The target is a DUF2795 domain-containing protein from Gammaproteobacteria: MARGTEGDSPIEVGSYLKGIDYPANQDQLIEQAQRNGAGSEVLEIFKNLPNEQYRNMADVMKAYGDVR

The starting binder is an antibody Fv, numbered sequentially along each chain: VH: QVQLVESGGGVVRPGRSLRLSCAASGFTFSKKSMNWVRQAPGKGLEWVAYIFFTGKLKYYRDSVKGRFTISRDDSKNTLYLQMNSLRTEDTAVYYCARENLMFDDSGGFNPAMDVWGLGTTVTVSS VL: DIVMTQSPLSLSVTPGEPASISCRSSQSLVRKSSPYGVDWYLQKPGHSPQLLIYLDSIRASGVPDRFSGSGSGTEYTLKISRVEAEDVGVYYCMQSAQRPYTFGQGTKLEIK

Modelled complex:
């Protein structure tokens, strides 16, 4: 449910990572987001993040800020 | 009726520039990532460039990197490809294609190019 | 870059007979979060490509059930159980597991 500035107030994409264990790579972000009910736009966002290890939520949100 | 229509192709000499446009209709353009794919005469399909639906993330095939720029104007429902320093090997029909995440019944997914334009022809010759 | 290799590159088929096209990737396309590797496109003579099969095996809207896809890892197959005249064209596999997206060389299907 996260988007840029169009149409919808963005739901924090971070809410879809509730319960994730860090460090986490892209696959683990996607898997956790799916478990938390993420839809197409949120999954596409995580699929477009760099495929690297994220040490914490702040690192994920920084990467998201670069593609949002 | 979902539709993509490319324009801006033509015949140019090597080293010149062209700008391709792809007019989209029948869907919410701002929610869809987009691709350019080309096909040289008598040859196969070759992916050229990608732009994320936010416009912030772009990828290019190596042979066009630094020469081509993909962009989008969501207010005009239009995708662009600026092609600079054109070479004879850039001669092709250029298609724009809509990317969509496709899902199975179990939540597995991958992107696919589910809608393609009609193509516009670029010929680079001396 | 992931190289996609199609075989055969050309197929001449009697109407009503089956056809099979293989597509091999230079590395596994399967990831834990995404077990699918391949889409198939058909380009009929004089037309733009159209999506035929996605997620290895799921037919796009309007695609007849004589088309089926299968595979995993590095080997993927498109089958046509009974080839019809309307099936002529060039078939491409494509991977979108990582960028750059890459197509196979294409397989031209003709009717004998």
């Amino acid at each position: 449910m996260a988007r840029g500035t169009e149409g919808d107030s963005p739901i924090e994409v971070g809410s879809y990572l509730k319960g994730i264990d860090y460090p986490a790579n892209q696959d683990q972000l996607i898997e956790q987001a799916q478990r938390n009910g993420a839809g197409s736009e949120v999954l596409e966002i995580f699929k477009n993040l760099p495929n690297e290890q994220y040490r914490n939520m702040a690192d994920v949100m920084k990467a998201y800020g670069d593609v949002r | 009726q979902v539709q993509l229509v490319e324009s801006g192709g033509g015949v140019v000499r090597p080293g010149r520039s062209l700008r391709l446009s792809c007019a989209a209709s029948g869907f919410t353009f701002s929610k869809k990532s987009m691709n350019w794919v080309r096909q040289a005469p008598g040859k196969g399909l070759e992916w050229v460039a990608y732009i994320f639906f936010t416009g912030k993330l772009k990828y290019y095939r190596d042979s066009v990197k630094g020469r081509f720029t993909i962009s989008r104007d969501d207010s005009k429902n239009t995708l662009y490809l600026q092609m600079n320093s054109l070479r004879t090997e850039d001669t092709a029909v250029y298609y724009c294609a809509r990317e969509n995440l496709m899902f199975d019944d179990s939540g597995g997914f991958n992107p696919a190019m589910d809608v393609w334009g009609l193509g516009t022809t670029v010929t680079v010759s001396s | 870059d992931i190289v996609m290799t199609q075989s055969p590159l050309s197929l001449s088929v009697t109407p009503g007979e089956p056809a099979s096209i293989s597509c091999r990737s230079s590395q596994s396309l399967v990831r834990k979060s995404s077990p699918y590797g391949v889409d198939w496109y058909l380009q009929k003579p004089g037309h733009s490509p159209q999506l035929l099969i996605y997620l290895d095996s799921i037919r796009a809207s309007g695609v007849p059930d004589r088309f089926s896809g299968s595979g995993s890892g590095t080997e993927y197959t498109l089958k046509i159980s009974r080839v019809e005249a309307e099936d002529v064209g060039v078939y491409y596999c494509m991977q979108s597991a990582q960028r750059p997206y890459t197509f196979g060389q294409g397989t031209k299907l003709e009717i004998k």

All structures and binding changes here are computed predictions, not measurements.

Which way does predicted affinity move with VH T54S/P111V? Downward. In the parent sequence, VH T54 hydrogen-bonds to the backbone of target V67 and rests against target R68, while VH P111 leans on target K47. Serine keeps the hydroxyl but drops a methyl, and valine removes proline's restraint on CDR-H3. The mutant cannot be placed reliably on the target, and either swap could be responsible, so neither is kept.

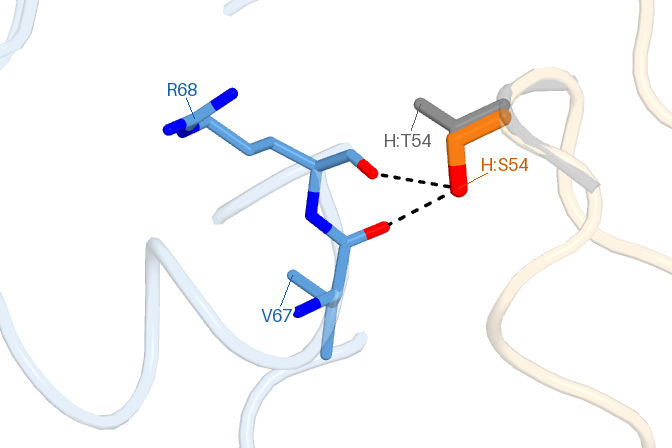
VH T54S beside target V67 and R68, with the old side chain in gray, the new one in orange and target residues in blue. These views use one predicted model apiece and draw its polar contacts as dashes; a bond that most other predictions lack is treated as absent in the text.

What effect does VH Y50L/L57Y have? Predicted affinity decreases sharply. Both CDR-H2 residues meet target N48 in the parent: VH Y50 through a hydrogen bond, and VH L57 through packing that extends to target V67. A leucine side chain cannot make that bond, and tyrosine may crowd position 57, though the new contacts are too uncertain to say. The parent sequence stands.

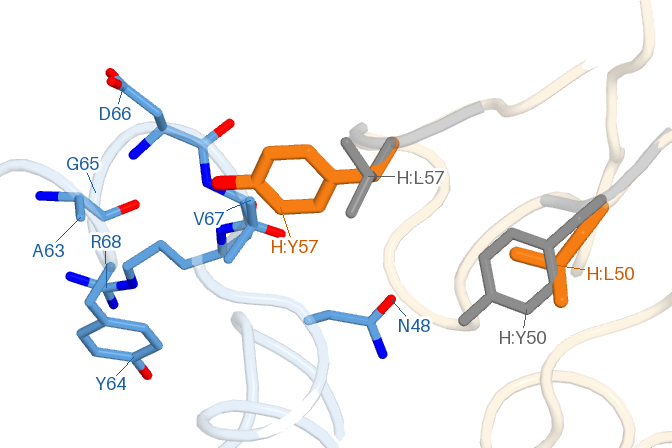
VH Y50L/L57Y overlaid on the parent's pose, near target N48, Y64 and V67.

Would VH L57K with VL R31L count as affinity-maturing? No, it erodes predicted affinity, and the pair is dropped. Lysine brings a charge to the spot where VH L57 nestles against target N48 and V67. Leucine gives up VL R31's hydrogen bond to target Q26 and salt bridge to target D27, while also removing a positive charge near target K47. The costs may outweigh that relief, but no dependable complex emerges.

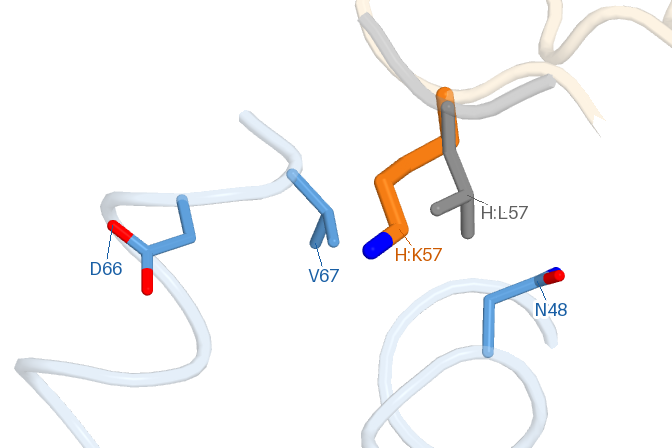
VH L57K overlaid on the parent's pose, with target N48, D66 and V67.

In which direction does VH S30L/Y50D take modelled affinity? Down, so the parent sequence stays. VH S30 has no consistent partner here, which makes VH Y50 and its hydrogen bond to target N48 the likelier explanation. Aspartate is much shorter than tyrosine and adds negative charge in the neighborhood of target E44. With the mutant's placement unresolved, this is only an inference.

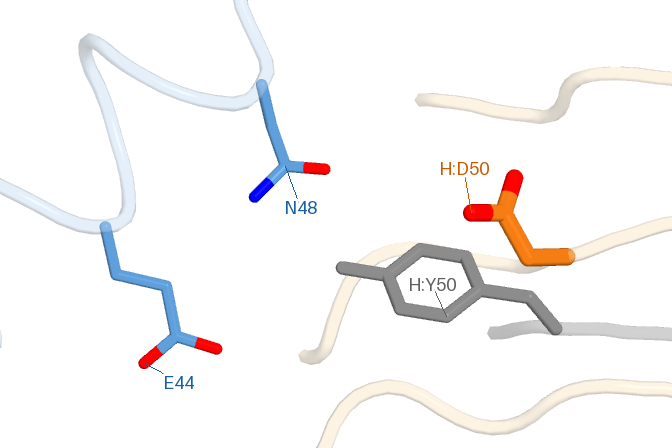
VH Y50D with target E44 and N48.

How does VL V30L/K32P affect affinity? It has no discernible predicted effect. Neither valine nor leucine at VL 30 engages the target steadily. VL K32 only grazes target D27 and E31, and the proline replacing it settles against that same D27. This stretch of CDR-L1 seems tolerant, perhaps because it has little contact to lose, but the swaps are not carried forward.

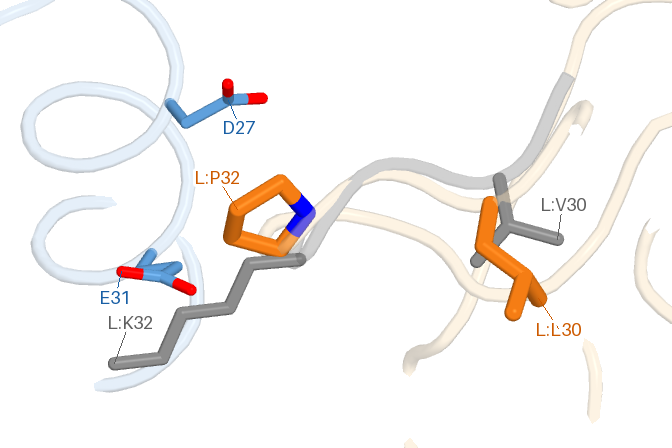
VL V30L/K32P with target D27 and E31.

Is VH F52L with VL R31K an affinity-maturing change? Yes, it is predicted to mature affinity. VH F52 lies across target E44, I45 and N48, whereas the smaller leucine keeps only E44. Nearby, VH Y50 gains packing against target N48, and VH Y59 gains a hydrogen bond to that residue's backbone. Removing the ring may let CDR-H2 seat more comfortably.

At VL 31, lysine loses arginine's bonds to target Q26 and D27 and remains close to the positive target K47, so its own contacts don't explain a gain. Neither swap can take the credit alone, and both enter the parent sequence.

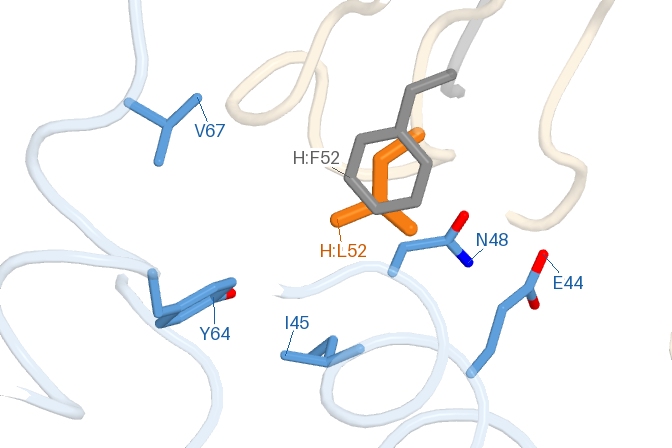
VH F52L with target E44, I45 and N48.

Where does predicted affinity go with VH L52I/F109L? Steeply downward from the new parent, which is retained. VH L52 sits against target E44, and VH F109 covers the hydrophobic target residues I30 and L43. Isoleucine branches closer to the backbone than leucine, and leucine offers less surface than phenylalanine. Either could spoil the fit, although the mutant has no trustworthy structure to show how.

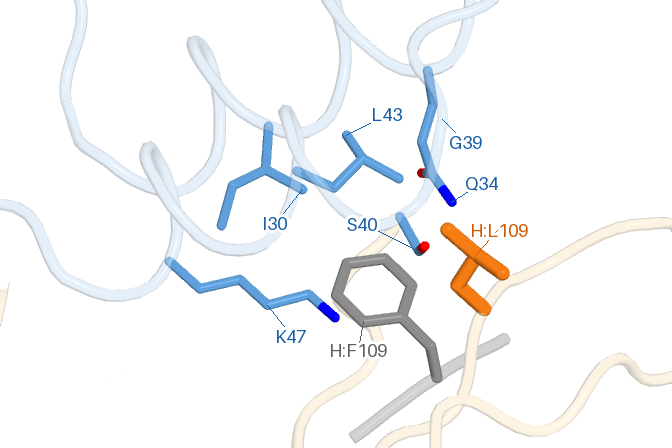
VH F109L with target I30, Q34, L43 and K47.

What does VH L52Q/F53Y do to binding? Predicted affinity decreases greatly, and both swaps are discarded. Beside VH L52's contact with target E44, VH F53 spans target I11, E41, E44 and I45. Glutamine and tyrosine both add polar groups, which are costly to bury without hydrogen-bond partners. That is a plausible problem here, but their actual contacts remain undetermined.

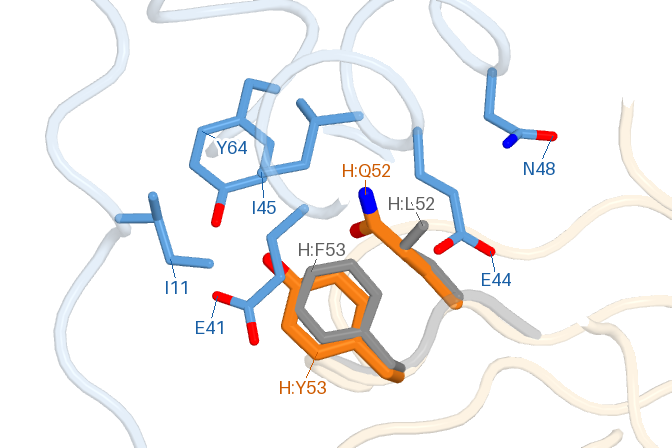
VH L52Q/F53Y overlaid on the parent's pose, with target I11, E41, E44 and I45.

Does VH L52Y/K56M mature affinity? No, it badly erodes modelled affinity. Tyrosine returns a ring, now with a hydroxyl, to the place where VH L52 meets target E44. Methionine removes the charge of VH K56, which only brushes target Y64, V67 and R68. Crowding at VH 52 is one reading, though no clear binding arrangement is found. The parent sequence is unchanged.

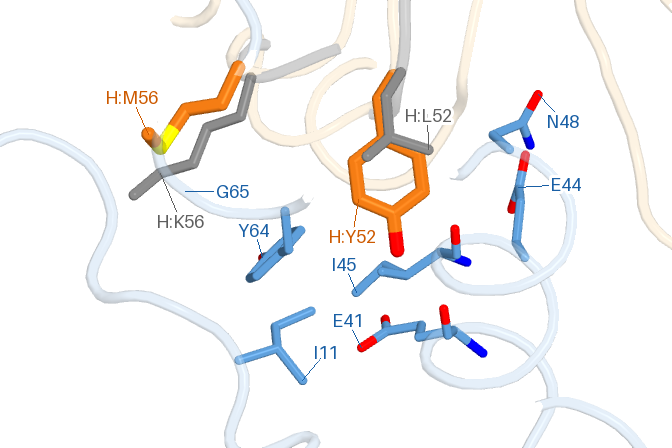
VH L52Y/K56M overlaid on the parent's pose, with target E44, N48, Y64 and G65.

Which way does VH G107D with VL K32Y push expected affinity? Far down, and neither swap survives. The backbone of VH G107 hydrogen-bonds to target Q34, possibly using a loop shape that glycine adopts more easily than aspartate. VL K32 now lies against target E31, an acid that may prefer lysine to a neutral ring. The mutant's position is too uncertain to check either idea.

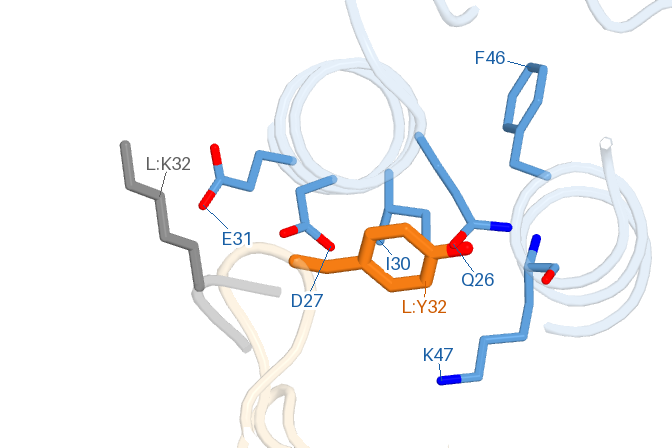
VL K32Y overlaid on the parent's pose, with target D27, I30 and E31.

What is the effect of VH Y50H with VL R99L? Computed affinity decreases heavily. VH Y50 and VL R99 both hydrogen-bond to target N48, and the tyrosine also presses against it. Histidine has a shorter reach and leucine has no polar side-chain group, so the pair may loosen the hold on this residue from both chains. No convincing complex is predicted, and the parent sequence stays.

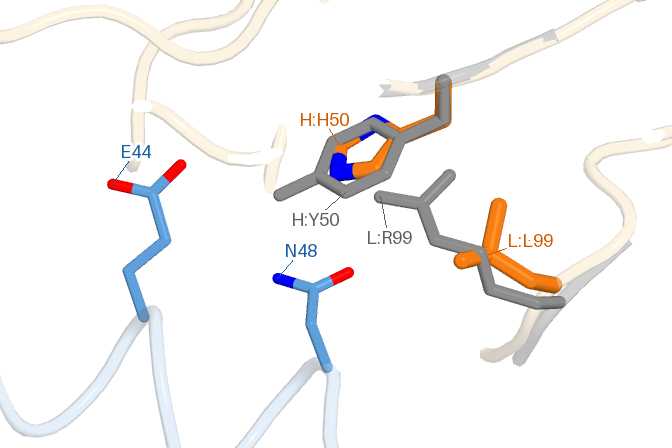
VH Y50H and VL R99L overlaid on the parent's pose, with target E44 and N48.

Would VH S33V/F53L qualify as affinity maturation? No, predicted affinity erodes severely, and the mutant is set aside. Valine lacks the hydroxyl that lets VH S33 hydrogen-bond to target E44. Leucine is probably too small to match VH F53's coverage of target I11, E41, E44 and I45. Both swaps plausibly weaken the same patch, though the resulting interface is unresolved.

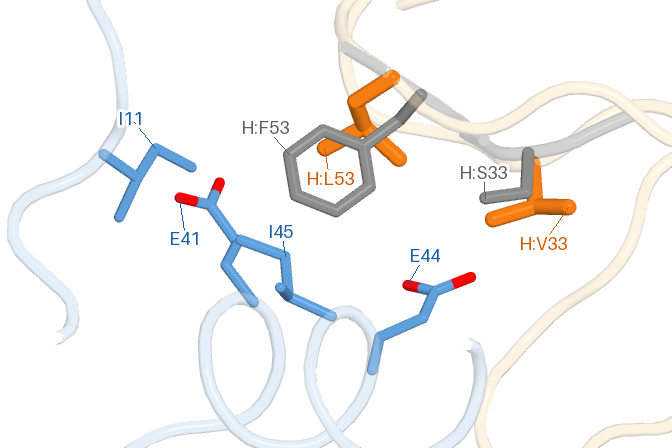
VH S33V/F53L overlaid on the parent's pose, with target I11, E41, E44 and I45.

Which direction does predicted affinity take with VH S33N and VL K32Y? Sharply downward. Asparagine can hydrogen-bond, but it may be too long to reproduce VH S33's bond to target E44. Tyrosine again removes the positive charge beside target E31. Without a reliable structure or either swap tested alone, the blame cannot be divided. The parent sequence carries on.

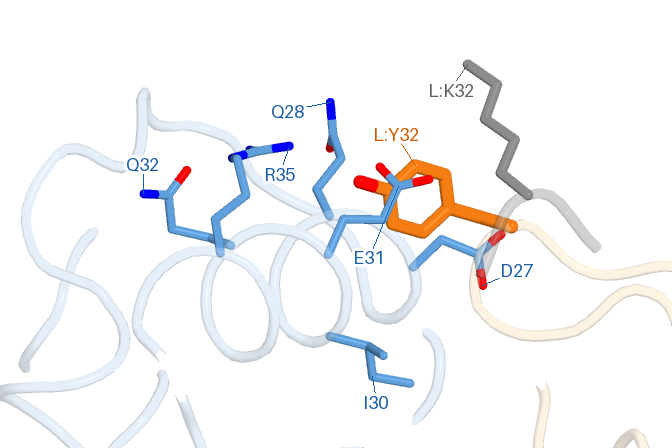
VL K32Y overlaid on the parent's pose, with target D27, E31 and R35.

How does affinity respond to VH G107D with VL K31S? It is predicted to decrease by a wide margin, so both swaps are left behind. Serine removes the positive charge of VL K31 from beside target K47, which might be expected to help. But VH G107, with its backbone bond to target Q34, is replaced again. Two large losses cast suspicion on that swap without isolating it, and this mutant also lacks a credible placement.

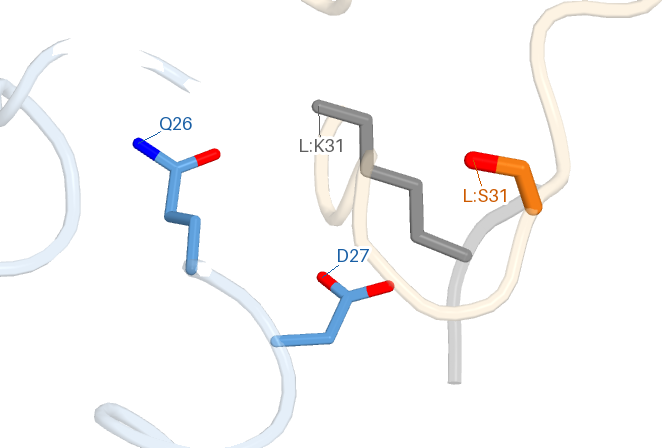
VL K31S overlaid on the parent's pose, with target Q26 and D27.

Can VH S33N/L52I be called affinity-maturing? No, it strongly erodes predicted affinity. VH S33 hydrogen-bonds to target E44 while VH L52 rests against it. The swaps keep one position polar and the other hydrophobic, suggesting that size and shape matter here too, although the new geometry cannot be pinned down. The parent sequence holds.

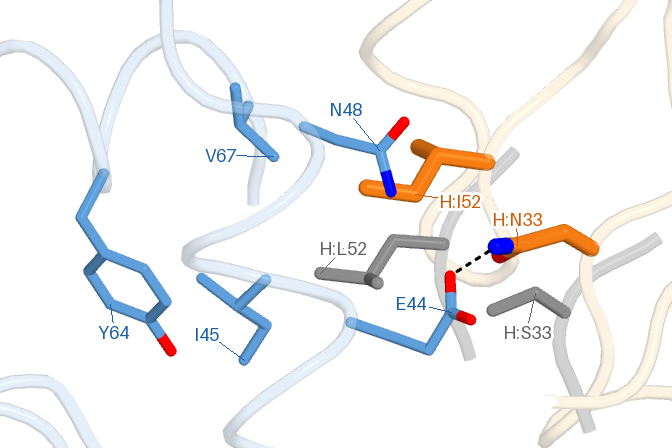
VH S33N/L52I with target E44, I45 and N48.

Which way does modelled affinity move with VH P111G and VL S96N? Upward, and both swaps are kept. Each position only skims target K47 before and after, so direct contacts don't explain the gain. Elsewhere, VH L52 picks up packing with target N48 and VH K56 with target Y64, while VH L57 loses target V67. VL K31 also no longer sits close to the like charge of target K47. The swaps may let the loops settle differently, but their contributions cannot be separated.

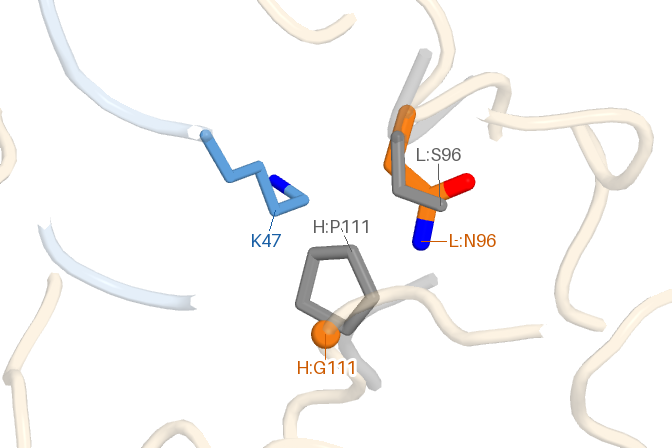
VH P111G and VL S96N with target K47.

This mutant is the best design overall, carrying VH F52L/P111G and VL R31K/S96N. It is predicted to bind far better than the start, with moderate confidence in the modelled interface.

Its sequence is: VH: QVQLVESGGGVVRPGRSLRLSCAASGFTFSKKSMNWVRQAPGKGLEWVAYILFTGKLKYYRDSVKGRFTISRDDSKNTLYLQMNSLRTEDTAVYYCARENLMFDDSGGFNGAMDVWGLGTTVTVSS VL: DIVMTQSPLSLSVTPGEPASISCRSSQSLVKKSSPYGVDWYLQKPGHSPQLLIYLDSIRASGVPDRFSGSGSGTEYTLKISRVEAEDVGVYYCMQNAQRPYTFGQGTKLEIK

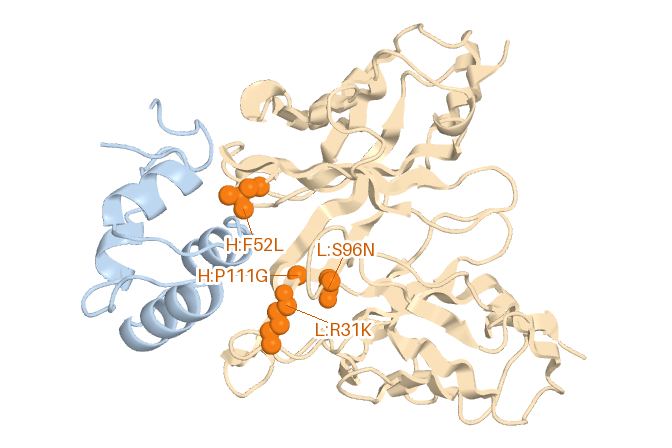
The whole final complex, with the target in pale blue, the binder in pale orange and side chains that differ from the start as orange spheres.

So what does this target want from a binder? The predictions favor a closely fitted hold on target E44 and N48. That means a small hydroxyl at VH 33 for the former, and long hydrogen-bonding side chains at VH Y50 and VL R99 for the latter, with VH Y59 reaching its backbone. Leucines at VH 52 and 57 supply the surrounding packing. Phenylalanines cover two hydrophobic patches, VH F53 over target I11 and I45, and VH F109 over target I30 and L43.

Around this core, the favored design keeps glycine at VH 107 for a backbone bond to target Q34, and lysine at VL 32 for a salt bridge to target E31. VH N110 and VL S33, neither of them varied, hydrogen-bond to target K47 and D27 respectively. Glycine at VH 111 and asparagine at VL 96 are favored as a pair, despite little direct contact.

Because every mutant carries two swaps, the warnings for individual positions are tentative. Still, the predictions argue against enlarging VH S33 or G107, replacing the partners of target N48, shrinking either phenylalanine, or trading VH L52 for an aromatic, polar or beta-branched side chain.